# Reading a nanobody interface with fungal Sm protein F

The starting design was a 123-residue nanobody directed at fungal Sm protein F, a member of the ring-forming Sm family of RNA-binding proteins.

Target sequence: MSFAPLNPRPMLQDLVSRTVLVRLKWGEVEYKGTLVSVDSYMNLQLSGTEEYIADKPTGSLGQVLIRCNNVLWVRGADEGKDADAAMTG

Starting nanobody: QVQLVESGGGLVQAGGSLRLSCAASGRTSSIYDRAWFRQAPGKEREFVAAVDWSGGTDYADSVKGRFTISRDNAKNTVFLQMNSLKPEDTAVYYCAALADERDSRGRPIYFYWGQGTQVTVSS

The predicted pose of the binder on its target:
């Protein structure tokens, strides 16, 4: 029996259902999409995923599973900048 | 900016034990979760064990009952006690950390990894 997870800073789970940017460790690759789930292995499932390489859009991928060992960082796509634009817009 | 350094790997006979350590340095106050993964030749890196900051643990089914993860918060170190080792446990073992860091791009969650330590289990 595993313990129920108690985490006062559940920062990855807070991003579920939000649009995120995921940066990979190599290739200057980023994915932008809705974070559908995070499994117990820290793999990320995205939907509506757009791929960017060297900041250039390279395709729409739909549903994507991103293995945790490829991830450099994850952030909300609307952190600060998009939210500021929406508020001021 | 978190650096992770693994140690304790080596060669051991089947049925033996090893204890891996992973020391963290840098902005360790931003570290949220610690984990061990492993990668055998020709395979993808797979989850082994995790511990959150409150002490909750999780294990891959293949290691439950044989491996124990623990942490020493005063030393910013996590351990993996590996008992009843099998040849199938042969892999490079990596420690990982999730860190909540603020920077000019907002509040990205960084996935930090160590360089790995080799564990080889001979029959």
């Amino acid at each position: 029996m595993s313990f129920a997870p108690l985490n006062p800073r559940p920062m990855l789970q807070d991003l579920v259902s939000r649009t995120v940017l995921v940066r990979l460790k190599w290739g200057e690759v980023e994915y932008k999409g809705t974070l559908v789930s995070v499994d117990s292995y820290m793999n990320l499932q995205l939907s509506g995923t757009e791929e960017y390489i060297a900041d250039k859009p390279t395709g729409s991928l739909g549903q994507v599973l991103i293995r945790c060992n490829n991830v450099l960082w994850v952030r909300g796509a609307d952190e600060g900048k998009d939210a500021d634009a929406a508020m001021t817009g | 900016q978190v650096q992770l350094v693994e140690s304790g790997g080596g060669l051991v006979q089947a049925g033996g034990s090893l204890r891996l350590s992973c020391a963290a340095s840098g902005r360790t106050s931003s570290i949220y979760d610690r984990a061990w993964f492993r990668q055998a030749p020709g395979k993808e890196r797979e989850f082994v064990a995790a511990v959150d900051w409150s002490g909750g643990t999780d294990y891959a089914d293949s290691v439950k009952g044989r491996f124990t993860i623990s942490r020493d918060n005063a030393k910013n170190t996590v351990f993996l006690q590996m008992n009843s080792l099998k040849p199938e446990d042969t892999a490079v073992y990596y420690c990982a950390a999730l860190a909540d860091e603020r920077d000019s791009r907002g509040r990205p969650i960084y996935f930090y990894w160590g360089q790995g330590t080799q564990v080889t289990v001979s029959s």

Numbering is sequential along each chain, without an antibody numbering scheme. All structures and all gains, losses and ties below were computed, not measured.

The nanobody sat mainly on its CDR3. Its I109 and F111 formed backbone hydrogen bonds with V74 and L72 of a target strand, while their side chains met the target's L12 and neighboring hydrophobic residues. In CDR1, Y32 rested on target M11. From the framework, F37 touched target M42, W113 touched C68, and E44 formed a salt bridge with R67.

Each step was compared with the reference, the best design up to that point.

## 1. D100I

D100 in CDR3 lay against target M11. With isoleucine there, the design ranked better and became the reference.

I100 kept that contact, and a nonpolar side chain plausibly suited methionine better than a carboxylate did. Elsewhere, binder D103 gained a salt bridge with target R75, while binder R105 lost one with target E30.

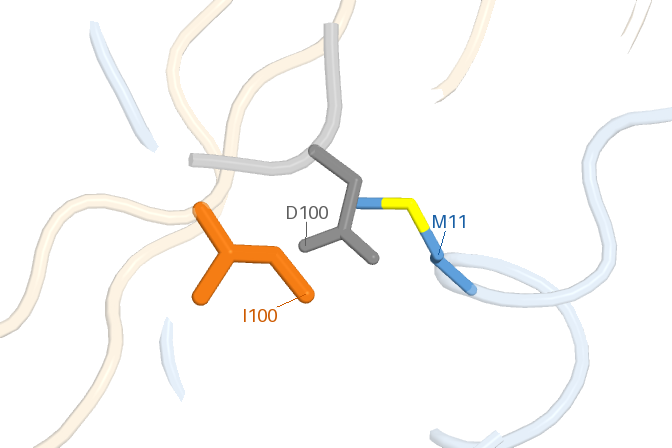
D100I beside target M11, with the old side chain gray, the new one orange and target residues blue. Here and below, any dashes link polar atoms that lie close in one sampled model; some don't hold up in repeat predictions, and the text doesn't count them.

## 2. Y32H, D33K, P108V

Y32 touched target M11, D33 grazed R9 and P10, and P108 rested on W73 and R75. Predicted affinity fell sharply.

No reliable pose emerged, so the loss could not be traced to one substitution.

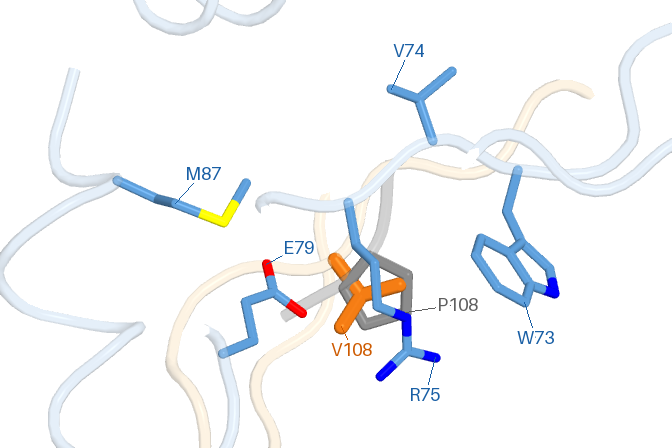
P108V overlaid on the reference pose, near target W73, V74 and R75.

## 3. D33K

This time only D33, the CDR1 residue skirting target R9 and P10, was replaced. The design was expected to be a much stronger binder, and D33K was carried forward.

K33 made no lasting target contact. The pose shifted, binder Y32 gained a hydrogen bond to the target's L12 backbone, and I100 left M11. The benefit was probably indirect, since simple charge pairing would not favor lysine near arginine.

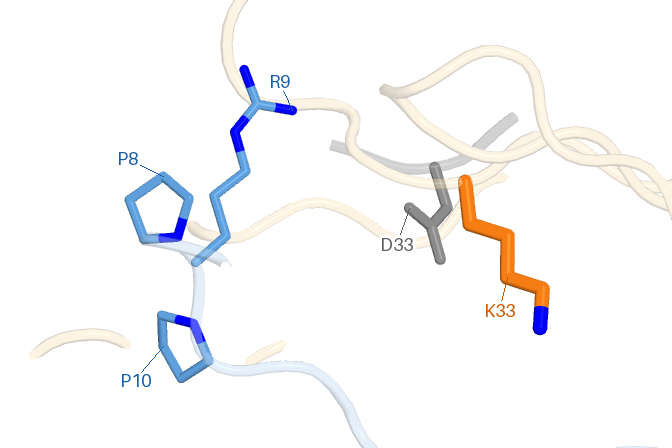
D33K near target P8, R9 and P10.

## 4. Y32E, I109Y, F111S

Y32 and I109 both met target M11 and L12, while F111 lay among L12, C68, V71 and V74. The combination was predicted to diminish binding greatly.

The model could not place the variant with confidence. Disturbing so much hydrophobic packing at once was a likely cause.

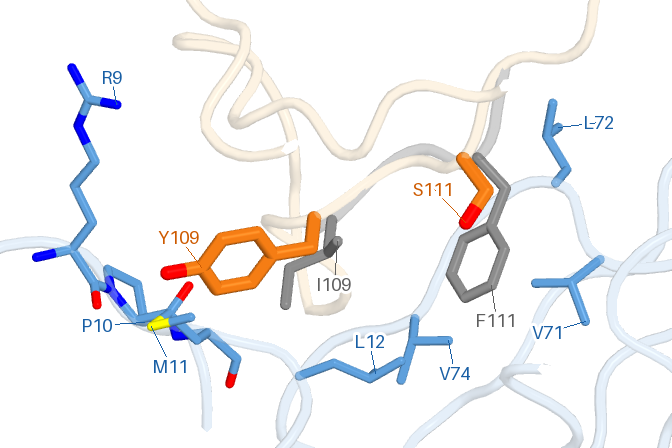
I109Y and F111S overlaid on the reference pose, near target M11, L12, V71 and V74.

## 5. I31Y, R105Q, Y110W

I31 had no stable target contact, R105 lay against target R75 and bonded to the G80 backbone, and Y110 covered L72 and W73. This variant ranked far worse.

Its pose was uncertain. Removing the like-charge pairing with R75 was evidently not enough to make this combination work.

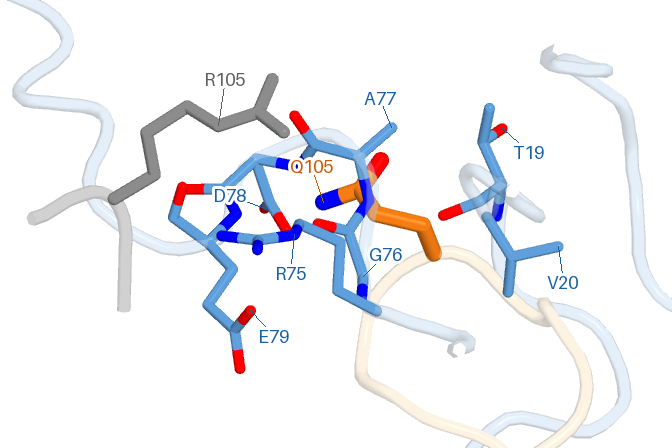
R105Q overlaid on the reference pose, near target R75, G76 and E79.

## 6. P108V

P108, resting on target W73 and R75, was now changed alone. Predicted affinity dropped steeply.

No dependable pose was found. Proline restricts the backbone and may have held this version of CDR3 in shape.

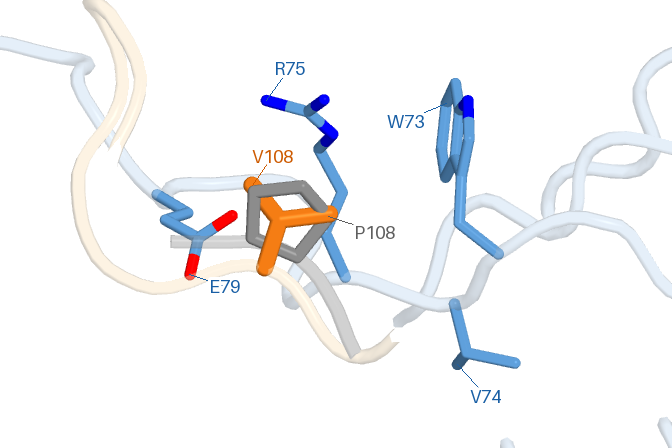
P108V overlaid on the reference pose, beside target W73 and R75.

## 7. I100G, P108V, I109V

I100 touched target P10, P108 lay on W73 and R75, and I109 met M11 and L12. Together the substitutions were expected to enhance affinity, and all three entered the reference.

Both valines kept their predecessors' contacts, including the backbone bond to target V74, while G100 only brushed R9 and P10. The pose shifted, bringing binder R102 onto target P10 and binder R107 onto P10 and L15. Smaller residues at 100 and 109 may have let the loop resettle, accommodating a valine that had been costly alone.

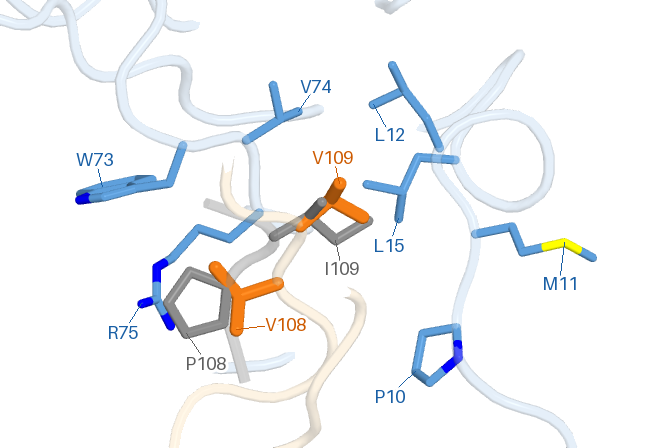
I109V and P108V near target M11, L12, W73 and R75.

## 8. Y32K, R105G, F111W

Y32 contacted target R9, M11 and L12, R105 adjoined R75, and F111 filled the patch around V71 and V74. A much weaker binder was predicted.

No trustworthy pose resulted. Tryptophan may have crowded the patch, but the other substitutions could equally have been responsible.

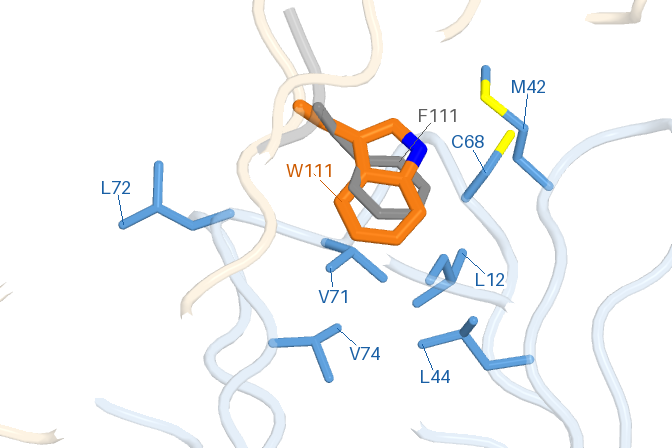
F111W among target L12, M42, C68, V71 and V74.

## 9. R102L

R102 in CDR3 leaned on target P10. Leucine here was expected to reduce affinity severely.

The complex could not be modelled confidently. Arginine's reach or charge may have supported the loop, although one contact hardly explained so large a loss.

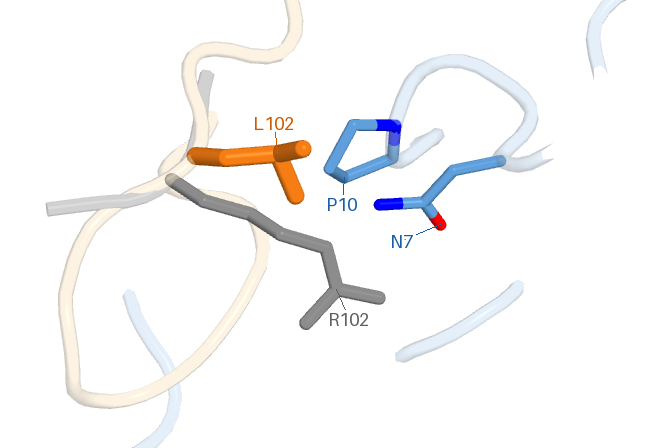
R102L overlaid on the reference pose, near target N7 and P10.

## 10. Y32R

Y32 lay across target R9 and M11 and hydrogen-bonded to the L12 backbone. The arginine variant ranked far below the reference.

R32 retained only the M11 contact. Binder W53 also lost M11, and R102 and R107 left target P10. Tyrosine's combination of ring and hydroxyl probably anchored this region, consistent with the poor showing of every variant that replaced it.

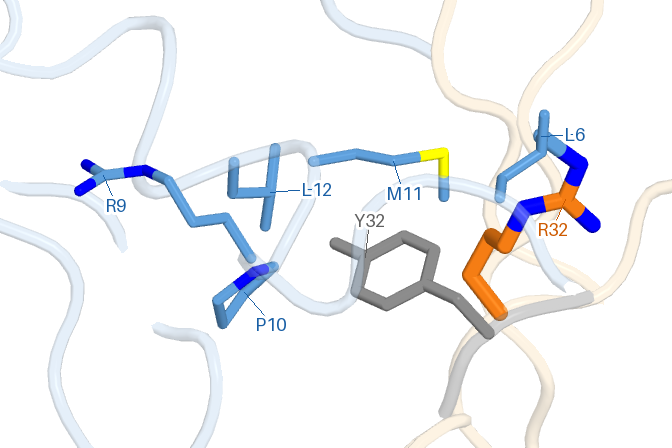
Y32R beside target R9, M11 and L12.

## 11. R107S

R107 touched target P10, L15 and R18, formed a salt bridge with E79, and bonded to the G76 backbone. Predicted affinity was essentially unchanged, and the reference was kept.

S107 touched only P10. Arginine's attraction to target E79 may have been offset by repulsion from R18. Many contacts did not make a residue indispensable.

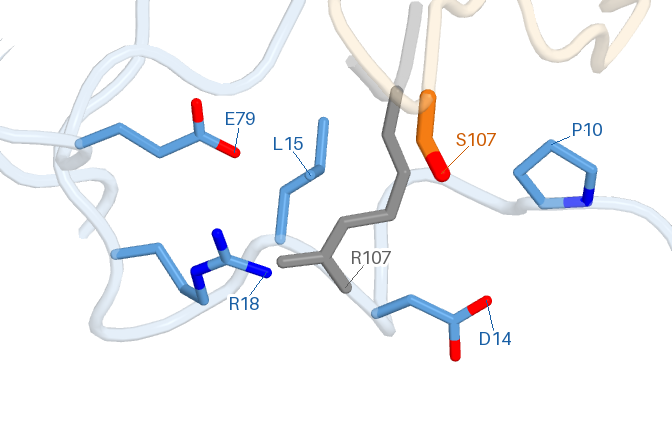
R107S near target P10, L15, R18 and E79.

## 12. S104M

S104 made only glancing contact with target G80. Methionine was predicted to diminish binding substantially.

M104 found no steady partner. Binder R102 lost target P10, and R107 lost L15 and its bond to G76, suggesting that the larger side chain rearranged the loop.

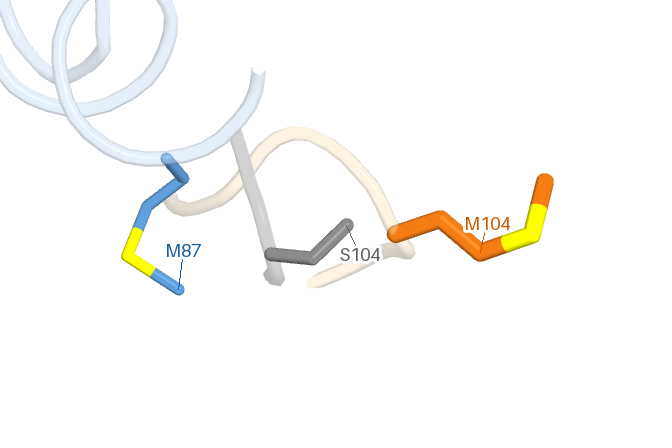
S104M with target M87.

## 13. S30G, G100N, R102E

S30 made a backbone hydrogen bond to target R9, G100 skimmed R9 and P10, and R102 touched P10. The design ranked much worse.

N100 gained packing and a hydrogen bond with target M11, but G30 and E102 had no stable contacts. Binder Y32 moved onto target P10, losing R9, M11 and L12, which probably outweighed the gain.

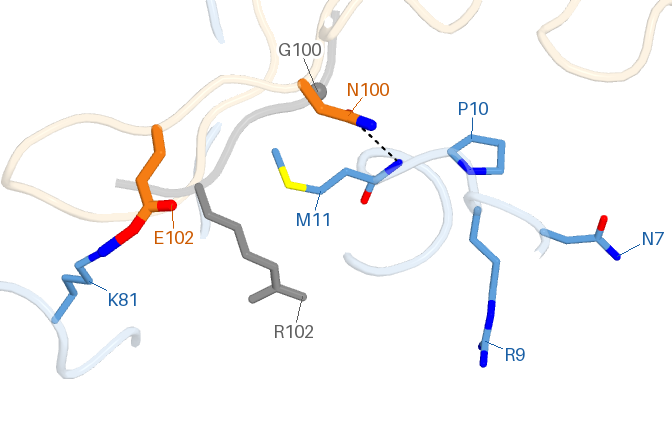
G100N and R102E near target R9, P10 and M11.

## 14. L98V, R105Y, G106K

L98 packed against target M42, R105 against R75, and G106 just reached E79. Predicted affinity fell by a large margin.

The pose was unresolved. Shortening L98 or constraining the turn at G106 might have contributed, but neither was tested alone.

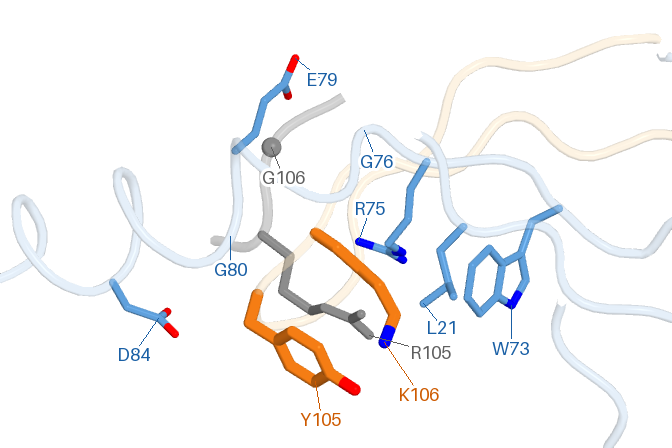
R105Y and G106K overlaid on the reference pose, near target W73, R75 and E79.

## 15. A96M, G100F, Y110P

A96 scarcely reached target M42, G100 bordered R9 and P10, and Y110 lay on W73. The variant was expected to be a far weaker binder.

M96 packed against target M42, F100 against M11 and L12, and P110 against V71, yet binder R102 and R107 lost target P10. Added bulk may have displaced the loop, and proline suits paired strands poorly.

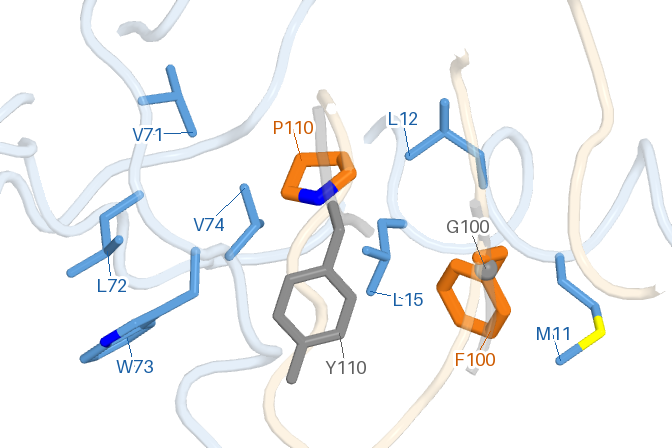
Y110P and G100F near target M11, L12, V71 and W73.

## 16. R102K, S104G, R105P

R102 touched target P10, S104 grazed G80, and R105 lay along R75. The design ranked worse.

K102 preserved the P10 contact, but G104 and P105 had no steady partners, and binder R107 lost its backbone bond to target E79. An altered turn was a plausible cause.

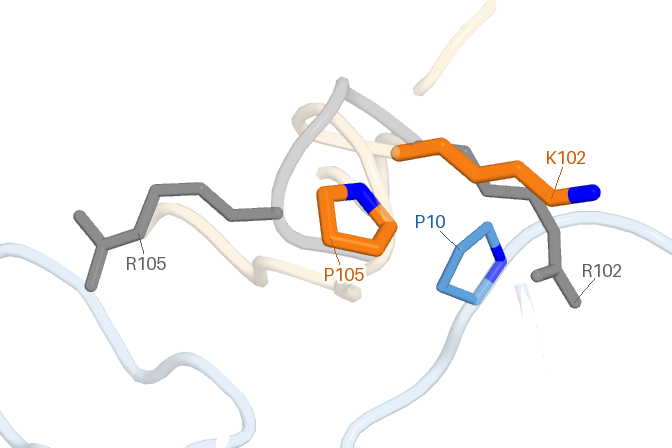
R105P and R102K with target P10, the old binder overlaid on the new pose.

## What the predictions favor

The best design came from step 7 and differed from the start by D33K, D100G, P108V and I109V. It ranked far better than the start, with a confidently predicted interface.

Final nanobody: QVQLVESGGGLVQAGGSLRLSCAASGRTSSIYKRAWFRQAPGKEREFVAAVDWSGGTDYADSVKGRFTISRDNAKNTVFLQMNSLKPEDTAVYYCAALAGERDSRGRVVYFYWGQGTQVTVSS

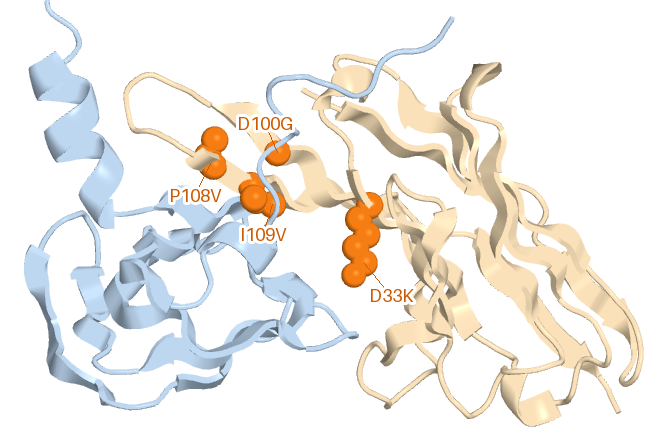
The whole final complex, with the target pale blue, the binder pale orange and side chains that differ from the start as orange spheres.

The predictions favored a CDR3 paired by backbone bonds with target L72 and V74, with hydrophobic side chains covering the adjacent surface. In the binder, V109 met target M11 and L12, F111 met L12, C68, V71 and V74, Y110 covered W73, and L98 covered M42. Salt bridges from binder E44 and D103 to target R67 and R75 completed the interface, though neither was tested directly.

At the target's R9–L12 segment, the models preferred binder tyrosine at 32, lysine over aspartate at 33, and arginine over leucine at 102. Position 107 tolerated serine. The predictions argued against replacing Y32, placing methionine at 104, or introducing V108 without the accompanying G100 and V109. They also disfavored combinations that added target contacts while pulling the binder away from its existing hold on R9, P10 and M11.